# Side-chain replacements in a minibinder against a Gordonia SRPBCC family protein

The target is an SRPBCC family protein from Gordonia.

Target sequence: MRWNELRSVGDEFFAHAPVRTTVDIEVPVTPDRLWQSLAADDAVLSWSPLVTGTTWRGDRGVGAVRTVTIARALSVREVFYRWDEDSRMTFAAEATTGPGIRAFAEDYVITARPDGAALSWTVALDLPAGARLLGTPASLALRPAISSLARGLRAQLTR

Starting binder sequence: DDVDFEDYFDPDAARDDVRSLEDEELREGLKRFFRILVEAVPLDDGDPDSHTARSARRFFNRVFN

A model of the two together, with the target as the first chain:
């Protein structure tokens, strides 16, 4: 597997990405407890069998790097550029082993609720220009994949 | 639960676009990426034979096979 550099993106990407999905869940824990799960060494890995590996480099915070392996087939190196403790983390991926992906980013937003917290999780990616018609089907298939991960996180928090 | 992928795009046009990509590594990378997404659809509701799951697999086969 070869690593390919991705286009560098920031917050504007979430407004304009051709492939985009947002999943919202509510959990019966405080924002800081939800944050601890998002920031955990095994975050995403422990939420679903879809994720088959995670490793972290560097201290938690802006500049933290997480490498995630999906389905034992696709790896992404993620660099966090926002790390607002208990509130919001955002990464843009710098590289992937998936040559069909041109940019990739995720935004996790925590909001306090009277009986817990809510997570709004946006996943955005870009495809090659020659594959323009695949954006909609990618978005449609992405949603249940992210929803499955979010369900696993919620189940973990309700044990 | 009742998503039909073909309601949202033309699968024959999408197949033609994919086939016109001259870079084989790019075509195989796209195929691998979409296979991962399509195979993950049942993880959400646990039903590999739901309308959405079957529609996703049909989309994949028409575009990439």
């Amino acid at each position: 597997m070869r690593w390919n550099e991705l286009r560098s993106v920031g917050d504007e990407f979430f407004a304009h990405a051709p492939v985009r999905t947002t999943v919202d869940i509510e959990v019966p824990v405080t924002p800081d407890r939800l944050w601890q799960s998002l920031a955990a060494d095994d975050a995403v890995l422990s939420w679903s069998p879809l994720v088959t590996g995670t490793t972290w480099r560097g201290d938690r915070g802006v500049g933290a790097v997480r490498t995630v392996t999906i389905a034992r087939a696709l790896s992404v190196r993620e660099v966090f550029y926002r790390w607002d403790e208990d509130s919001r983390m955002t990464f843009a991926a710098e590289a992937t082993t998936g040559p069909g992906i041109r940019a990739f980013a995720e935004d996790y937003v925590i909001t306090a609720r009277p009986d817990g917290a809510a997570l709004s999780w946006t996943v955005a990616l870009d495809l090659p220009a020659g594959a323009r018609l695949l954006g909609t089907p990618a978005s449609l298939a992405l949603r249940p994949a992210i929803s499955s991960l979010a369900r696993g996180l919620r189940a973990q928090l309700t044990r | 639960d009742d998503v039909d992928f073909e309601d949202y795009f033309d699968p024959d046009a999408a197949r033609d676009d994919v086939r016109s990509l001259e870079d084989e590594e790019l075509r195989e990378g796209l195929k691998r990426f979409f296979r991962i997404l399509v195979e993950a659809v049942p993880l959400d509701d646990g039903d590999p034979d739901s309308h959405t799951a079957r529609s996703a697999r049909r989309f994949f086969n028409r575009v990439f096979n």

All structures here are computed, and so are the effects on binding; none has been measured in an experiment.

## D44→H

Would we expect the binder to bind better or worse after D44→H? Far worse, by prediction. The binder's D44, in helix 2, rests against target P144, hydrogen-bonds to S147 and forms a salt bridge with R151. Histidine keeps the P144 contact and a backbone hydrogen bond to R151, but loses the salt bridge and the bond to S147. A small, negatively charged side chain probably suits this polar spot better, and D44 stays.

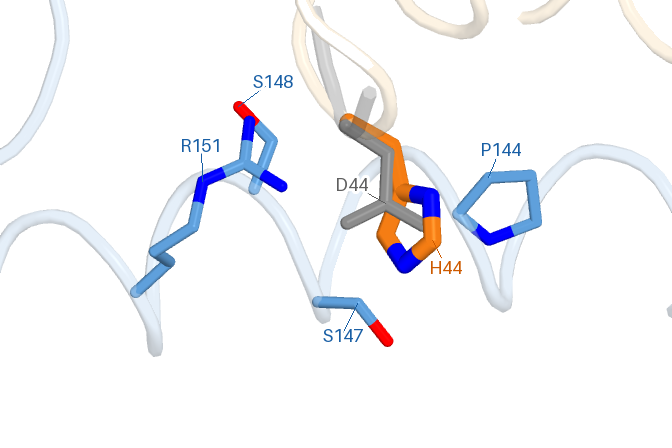
D44→H beside target P144, S147 and R151, with the old side chain in gray, the new one in orange and target residues in blue. Throughout, dashed lines are the polar contacts of just the one model drawn; some don't hold up in repeat predictions, and the text doesn't count them.

## D17→Q

Suppose we claim that the D17→Q variant and the running best are predicted to bind about equally. True or false? False; the variant is predicted to bind better. In binder helix 1, D17 only grazes target G130 and L133. Glutamine settles against G130, A131 and L133 and hydrogen-bonds to the backbone of R132 and L133. Its extra reach and its amide, which can both donate and accept hydrogen bonds, likely explain the gain. Q17 is carried forward.

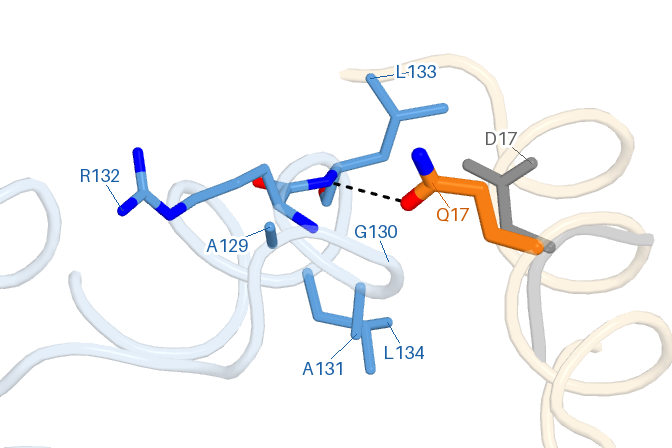
D17→Q with the target stretch from A129 to L134.

## L26→D

True or false: the L26→D variant is predicted to bind less tightly than the running best? False; modelled binding is roughly equal. The binder's L26, in helix 2, lies against target P128. Aspartate preserves that contact and adds a salt bridge to target R102. The new attraction may only just repay the cost of drawing water away from the charges and giving up leucine's oily surface. We keep L26.

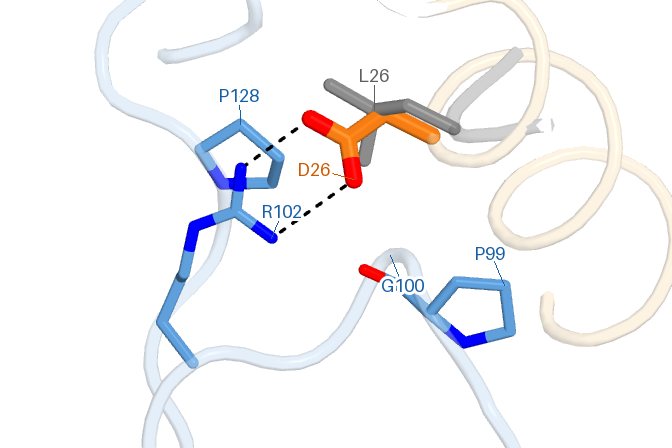
L26→D near target P99, G100, R102 and P128.

## Q17→M

Is predicted binding enhanced by Q17→M? No, it is greatly diminished. Methionine is about as long as glutamine but has no amide to bond with the backbone of target R132 and L133. The binder shifts on the target, and residue 17 ends up against target L50 and A71. This suggests that glutamine's hydrogen bonds help hold the binder in position, and Q17 remains.

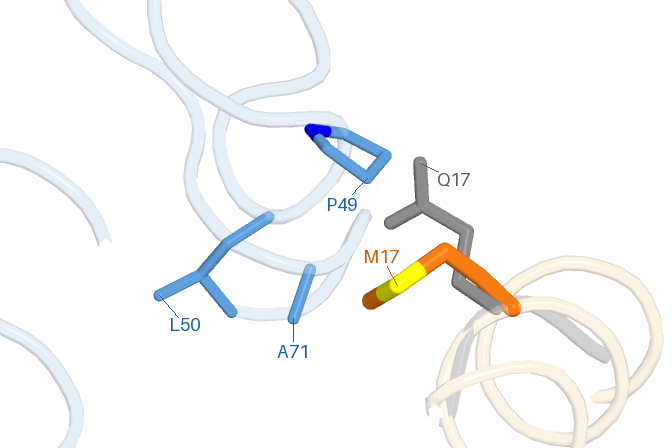
Q17→M near target P49, L50 and A71, with the old binder laid onto the new pose.

## A40→V

Does A40→V make this a weaker binder in the model? Yes, it is predicted to be much weaker. The binder's A40, in helix 2, fits against target L50 and A145. Valine retains only L50, while the binder's nearby I36, L37 and V41 lose touch with target A71, A138 and A141, respectively. The branched side chain seems too bulky to let the helix sit closely. We keep A40.

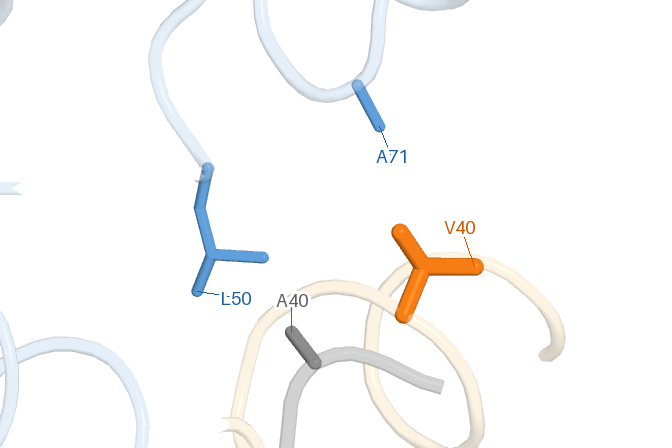
A40→V near target L50 and A71, with the old binder superimposed on the new pose.

## Q17→S

Would the Q17→S variant be expected to bind better or worse than the running best? Far worse, according to the model. The binder adopts a different pose, with serine against target A71 and R72, away from glutamine's partners at G130 to L133. Serine can form hydrogen bonds but is probably too short to reproduce glutamine's. Polarity alone appears insufficient, and Q17 stays.

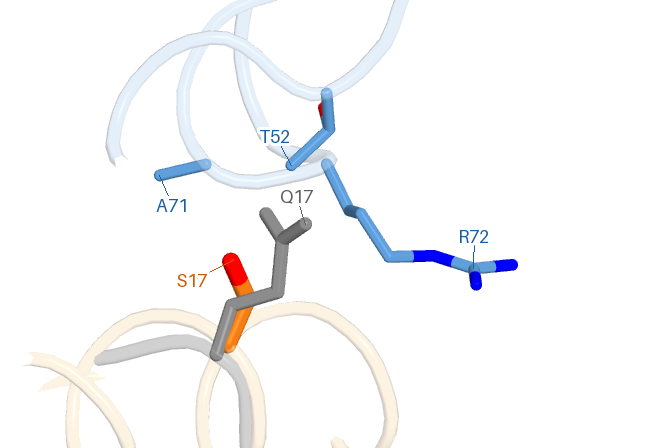
Q17→S near target T52, A71 and R72, with the old binder overlaid on the new pose.

## L26→P

Would modelled binding be better or worse after L26→P? Worse, the prediction says. Where leucine lies against target P128, proline only brushes P99, G100 and P128. Proline also restricts the backbone, which may alter this part of binder helix 2. Since aspartate keeps the P128 contact and is tolerated, loosening that contact is a plausible cause. L26 is retained.

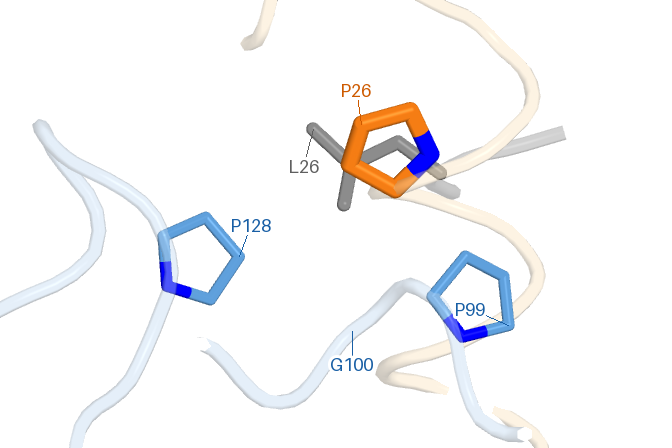
L26→P beside target P99, G100 and P128.

## D44→K

Take the claim that the D44→K variant and the running best have similar predicted binding. True or false? False; the variant is predicted to bind far worse. In the running best, D44 touches target P144 and hydrogen-bonds to S147. With lysine, the binder cannot be placed reliably, so we have no new contacts to interpret. A positive charge near target R151 could be unfavorable, though losing aspartate is what this variant shares with D44→H. We keep D44.

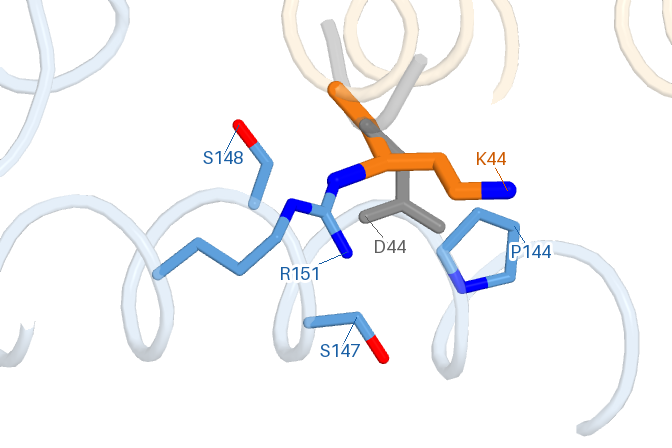
D44→K with target P144, S147, S148 and R151.

## I36→L

True or false: in the model, the I36→L variant binds less tightly than the running best? True, it is predicted to bind much less tightly. The binder's I36, in helix 2, nestles against target A71 and L74, whereas leucine finds no consistent partner. Binder V3 also loses target L140. Isoleucine and leucine have the same atoms but branch at different carbons, so shape probably matters here as well as hydrophobicity. I36 stays.

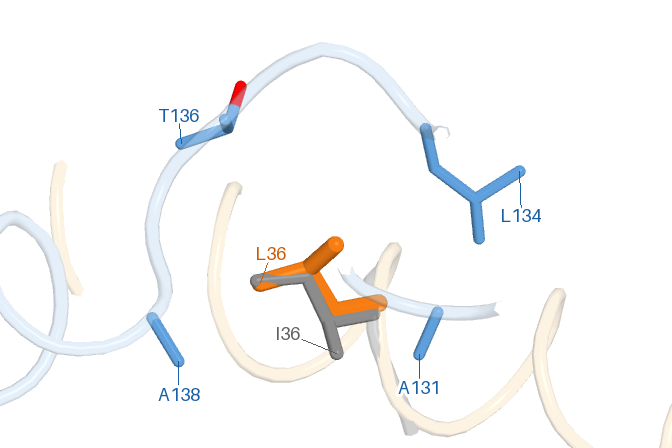
I36→L with target A131, L134, T136 and A138, the old binder laid onto the new pose.

## F59→H

Does F59→H enhance computed binding? No, predicted binding is sharply diminished. From binder helix 3, F59 meets target P137, and aromatic rings often stack well against proline. Histidine makes no lasting contact with the target. Elsewhere, binder L30 gains contacts while V3 and V41 lose some. The smaller, more polar ring seems a poor match for this nonpolar patch, so F59 remains.

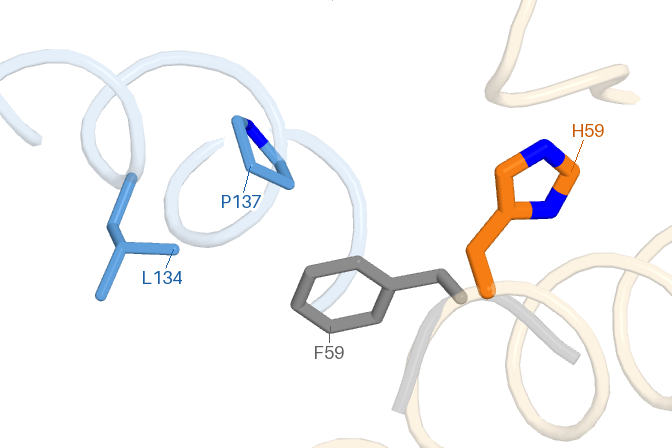
F59→H beside target L134 and P137.

## V63→I

Is V63→I expected to make this a weaker binder? Yes, weaker by prediction. The binder's V63, in helix 3, only skims target L134. With isoleucine the binder sits differently, and residue 63 lightly touches target A73. Such faint contacts do not explain the result. We keep V63.

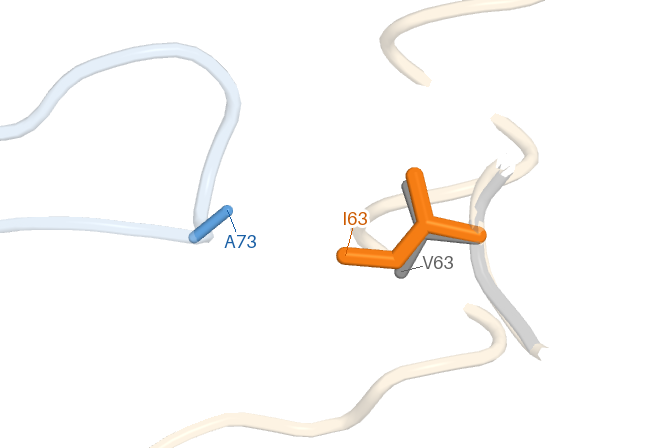
V63→I near target A73, with the old binder superimposed on the new pose.

## E25→Y

Should we expect the E25→Y variant to bind better or worse than the running best? The prediction is far worse. The binder's E25, in helix 2, forms a salt bridge with target R2 and rests on P99. Tyrosine lies against both and hydrogen-bonds to target N4, but gives up the salt bridge. The lost charge, the bulky ring or both may be responsible; the contacts alone hardly account for so large a drop. E25 stays.

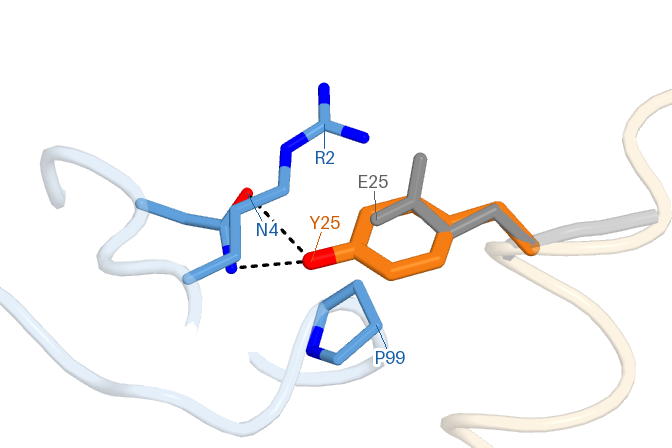
E25→Y with target R2, N4 and P99.

## A14→P

Would the modelled binder bind better or worse after A14→P? Worse, going by the computation. In binder helix 1, A14 scarcely reaches target L133 and L134, and proline makes fuller contact with both. However, proline lacks the backbone NH that helps hold a helix together, so strain near binder Q17 may outweigh the added packing. A14 is retained.

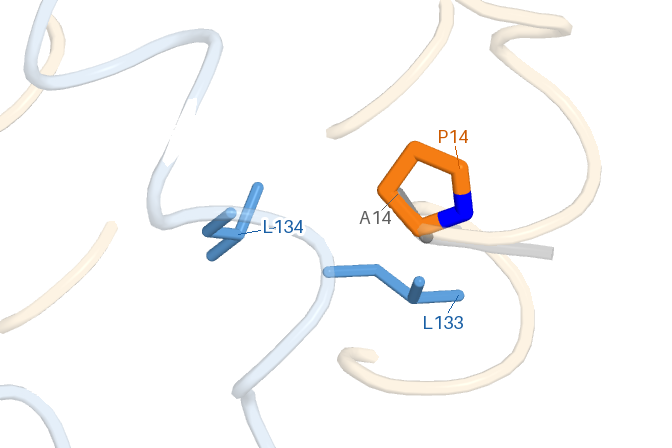
A14→P beside target L133 and L134.

## F9→V

Suppose we say the F9→V variant and the running best bind about equally in the model. True or false? False; the variant is predicted to bind better. The binder's F9, in a loop, contacts target P137, while valine meets both P137 and L133. Binder Y8, F34 and F59 also gain contacts with target T136, P137 and L134, respectively. The smaller hydrophobic side chain may let the binder settle more snugly along this target helix. V9 joins Q17 in the running best.

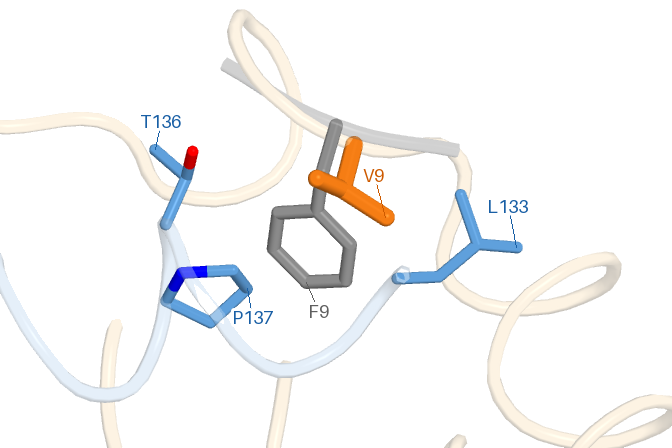
F9→V with target L133, T136 and P137.

## E25→M

True or false: the E25→M variant is expected to bind less tightly than the running best? False; predicted binding is about the same. In the current running best, E25 rests on target P99 and no longer shows the salt bridge to R2. Methionine makes only glancing contact with P99. Charge therefore seems dispensable in this design, which hints that bulk contributes to the tyrosine result, although that comparison uses an earlier running best. We keep E25.

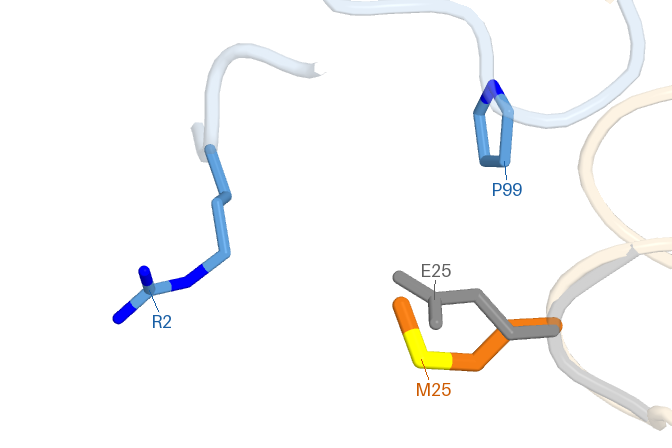
E25→M near target R2 and P99.

## A40→I

Is modelled binding enhanced in the A40→I variant? No, it is predicted to be greatly diminished. Alanine in binder helix 2 fits against target L50 and A145, but isoleucine merely grazes L50. Other contacts rearrange, and binder I36 again loses target A71. As with valine, a larger, branched side chain probably props the helix away from the surface. A40 stays.

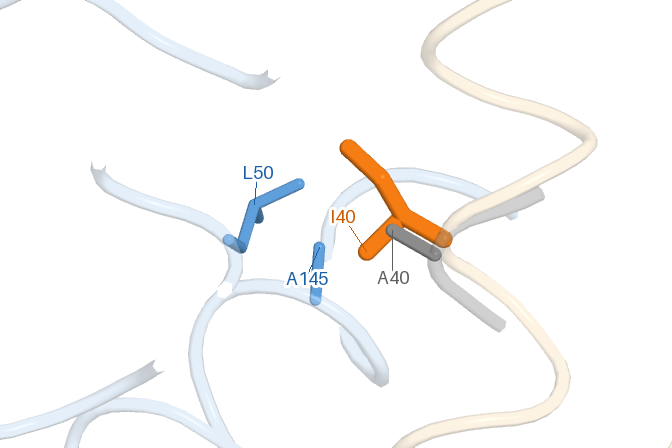
A40→I beside target L50 and A145.

## The resulting design

The overall best design carries F9→V + D17→Q and is predicted to bind far better than the starting binder, with a confidently modelled interface.

Final binder sequence: DDVDFEDYVDPDAARDQVRSLEDEELREGLKRFFRILVEAVPLDDGDPDSHTARSARRFFNRVFN

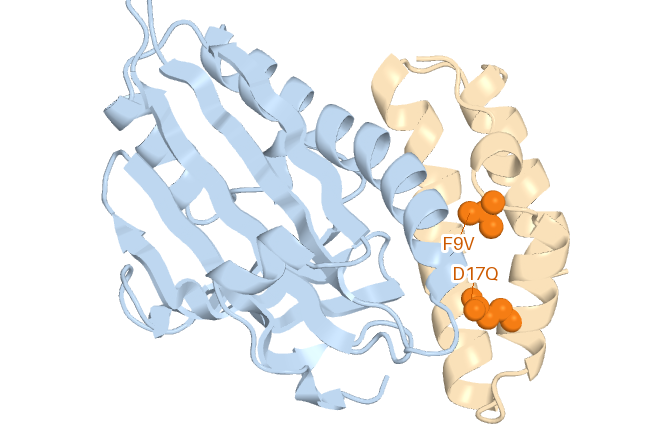
The whole final complex, with the target in pale blue, the binder in pale orange and the side chains from F9→V + D17→Q as orange spheres.

## What does this target want from a binder?

The predictions favor a closely fitted hydrophobic face built on binder helix 2. There, F33 meets target I101 and L125, while F34, L37 and V41 cover the target's helical surface from L134 to P144. Binder V3, F5 and Y8 add packing around target L140. None of these positions is varied, so their roles rest on modelled contacts alone.

Among the binder positions tested, the predictions favor tiny alanine at 40, isoleucine's particular shape at 36, a nonpolar aromatic ring at 59 and compact valine at 9. They also favor specific polar anchors: glutamine at 17, reaching the backbone of target R132 and L133, and aspartate at 44, facing target S147 and R151. Binder positions 25 and 26 allow some freedom, accepting methionine and aspartate, respectively, without predicted gain.

The predictions argue against larger branched residues at 40, leucine at 36, histidine at 59, histidine or lysine at 44, and giving up the amide at 17. They likewise disfavor proline at 14 or 26, tyrosine at 25 and isoleucine at 63. An added contact seems to help only when the side chain also fits the space and suits the binder's backbone.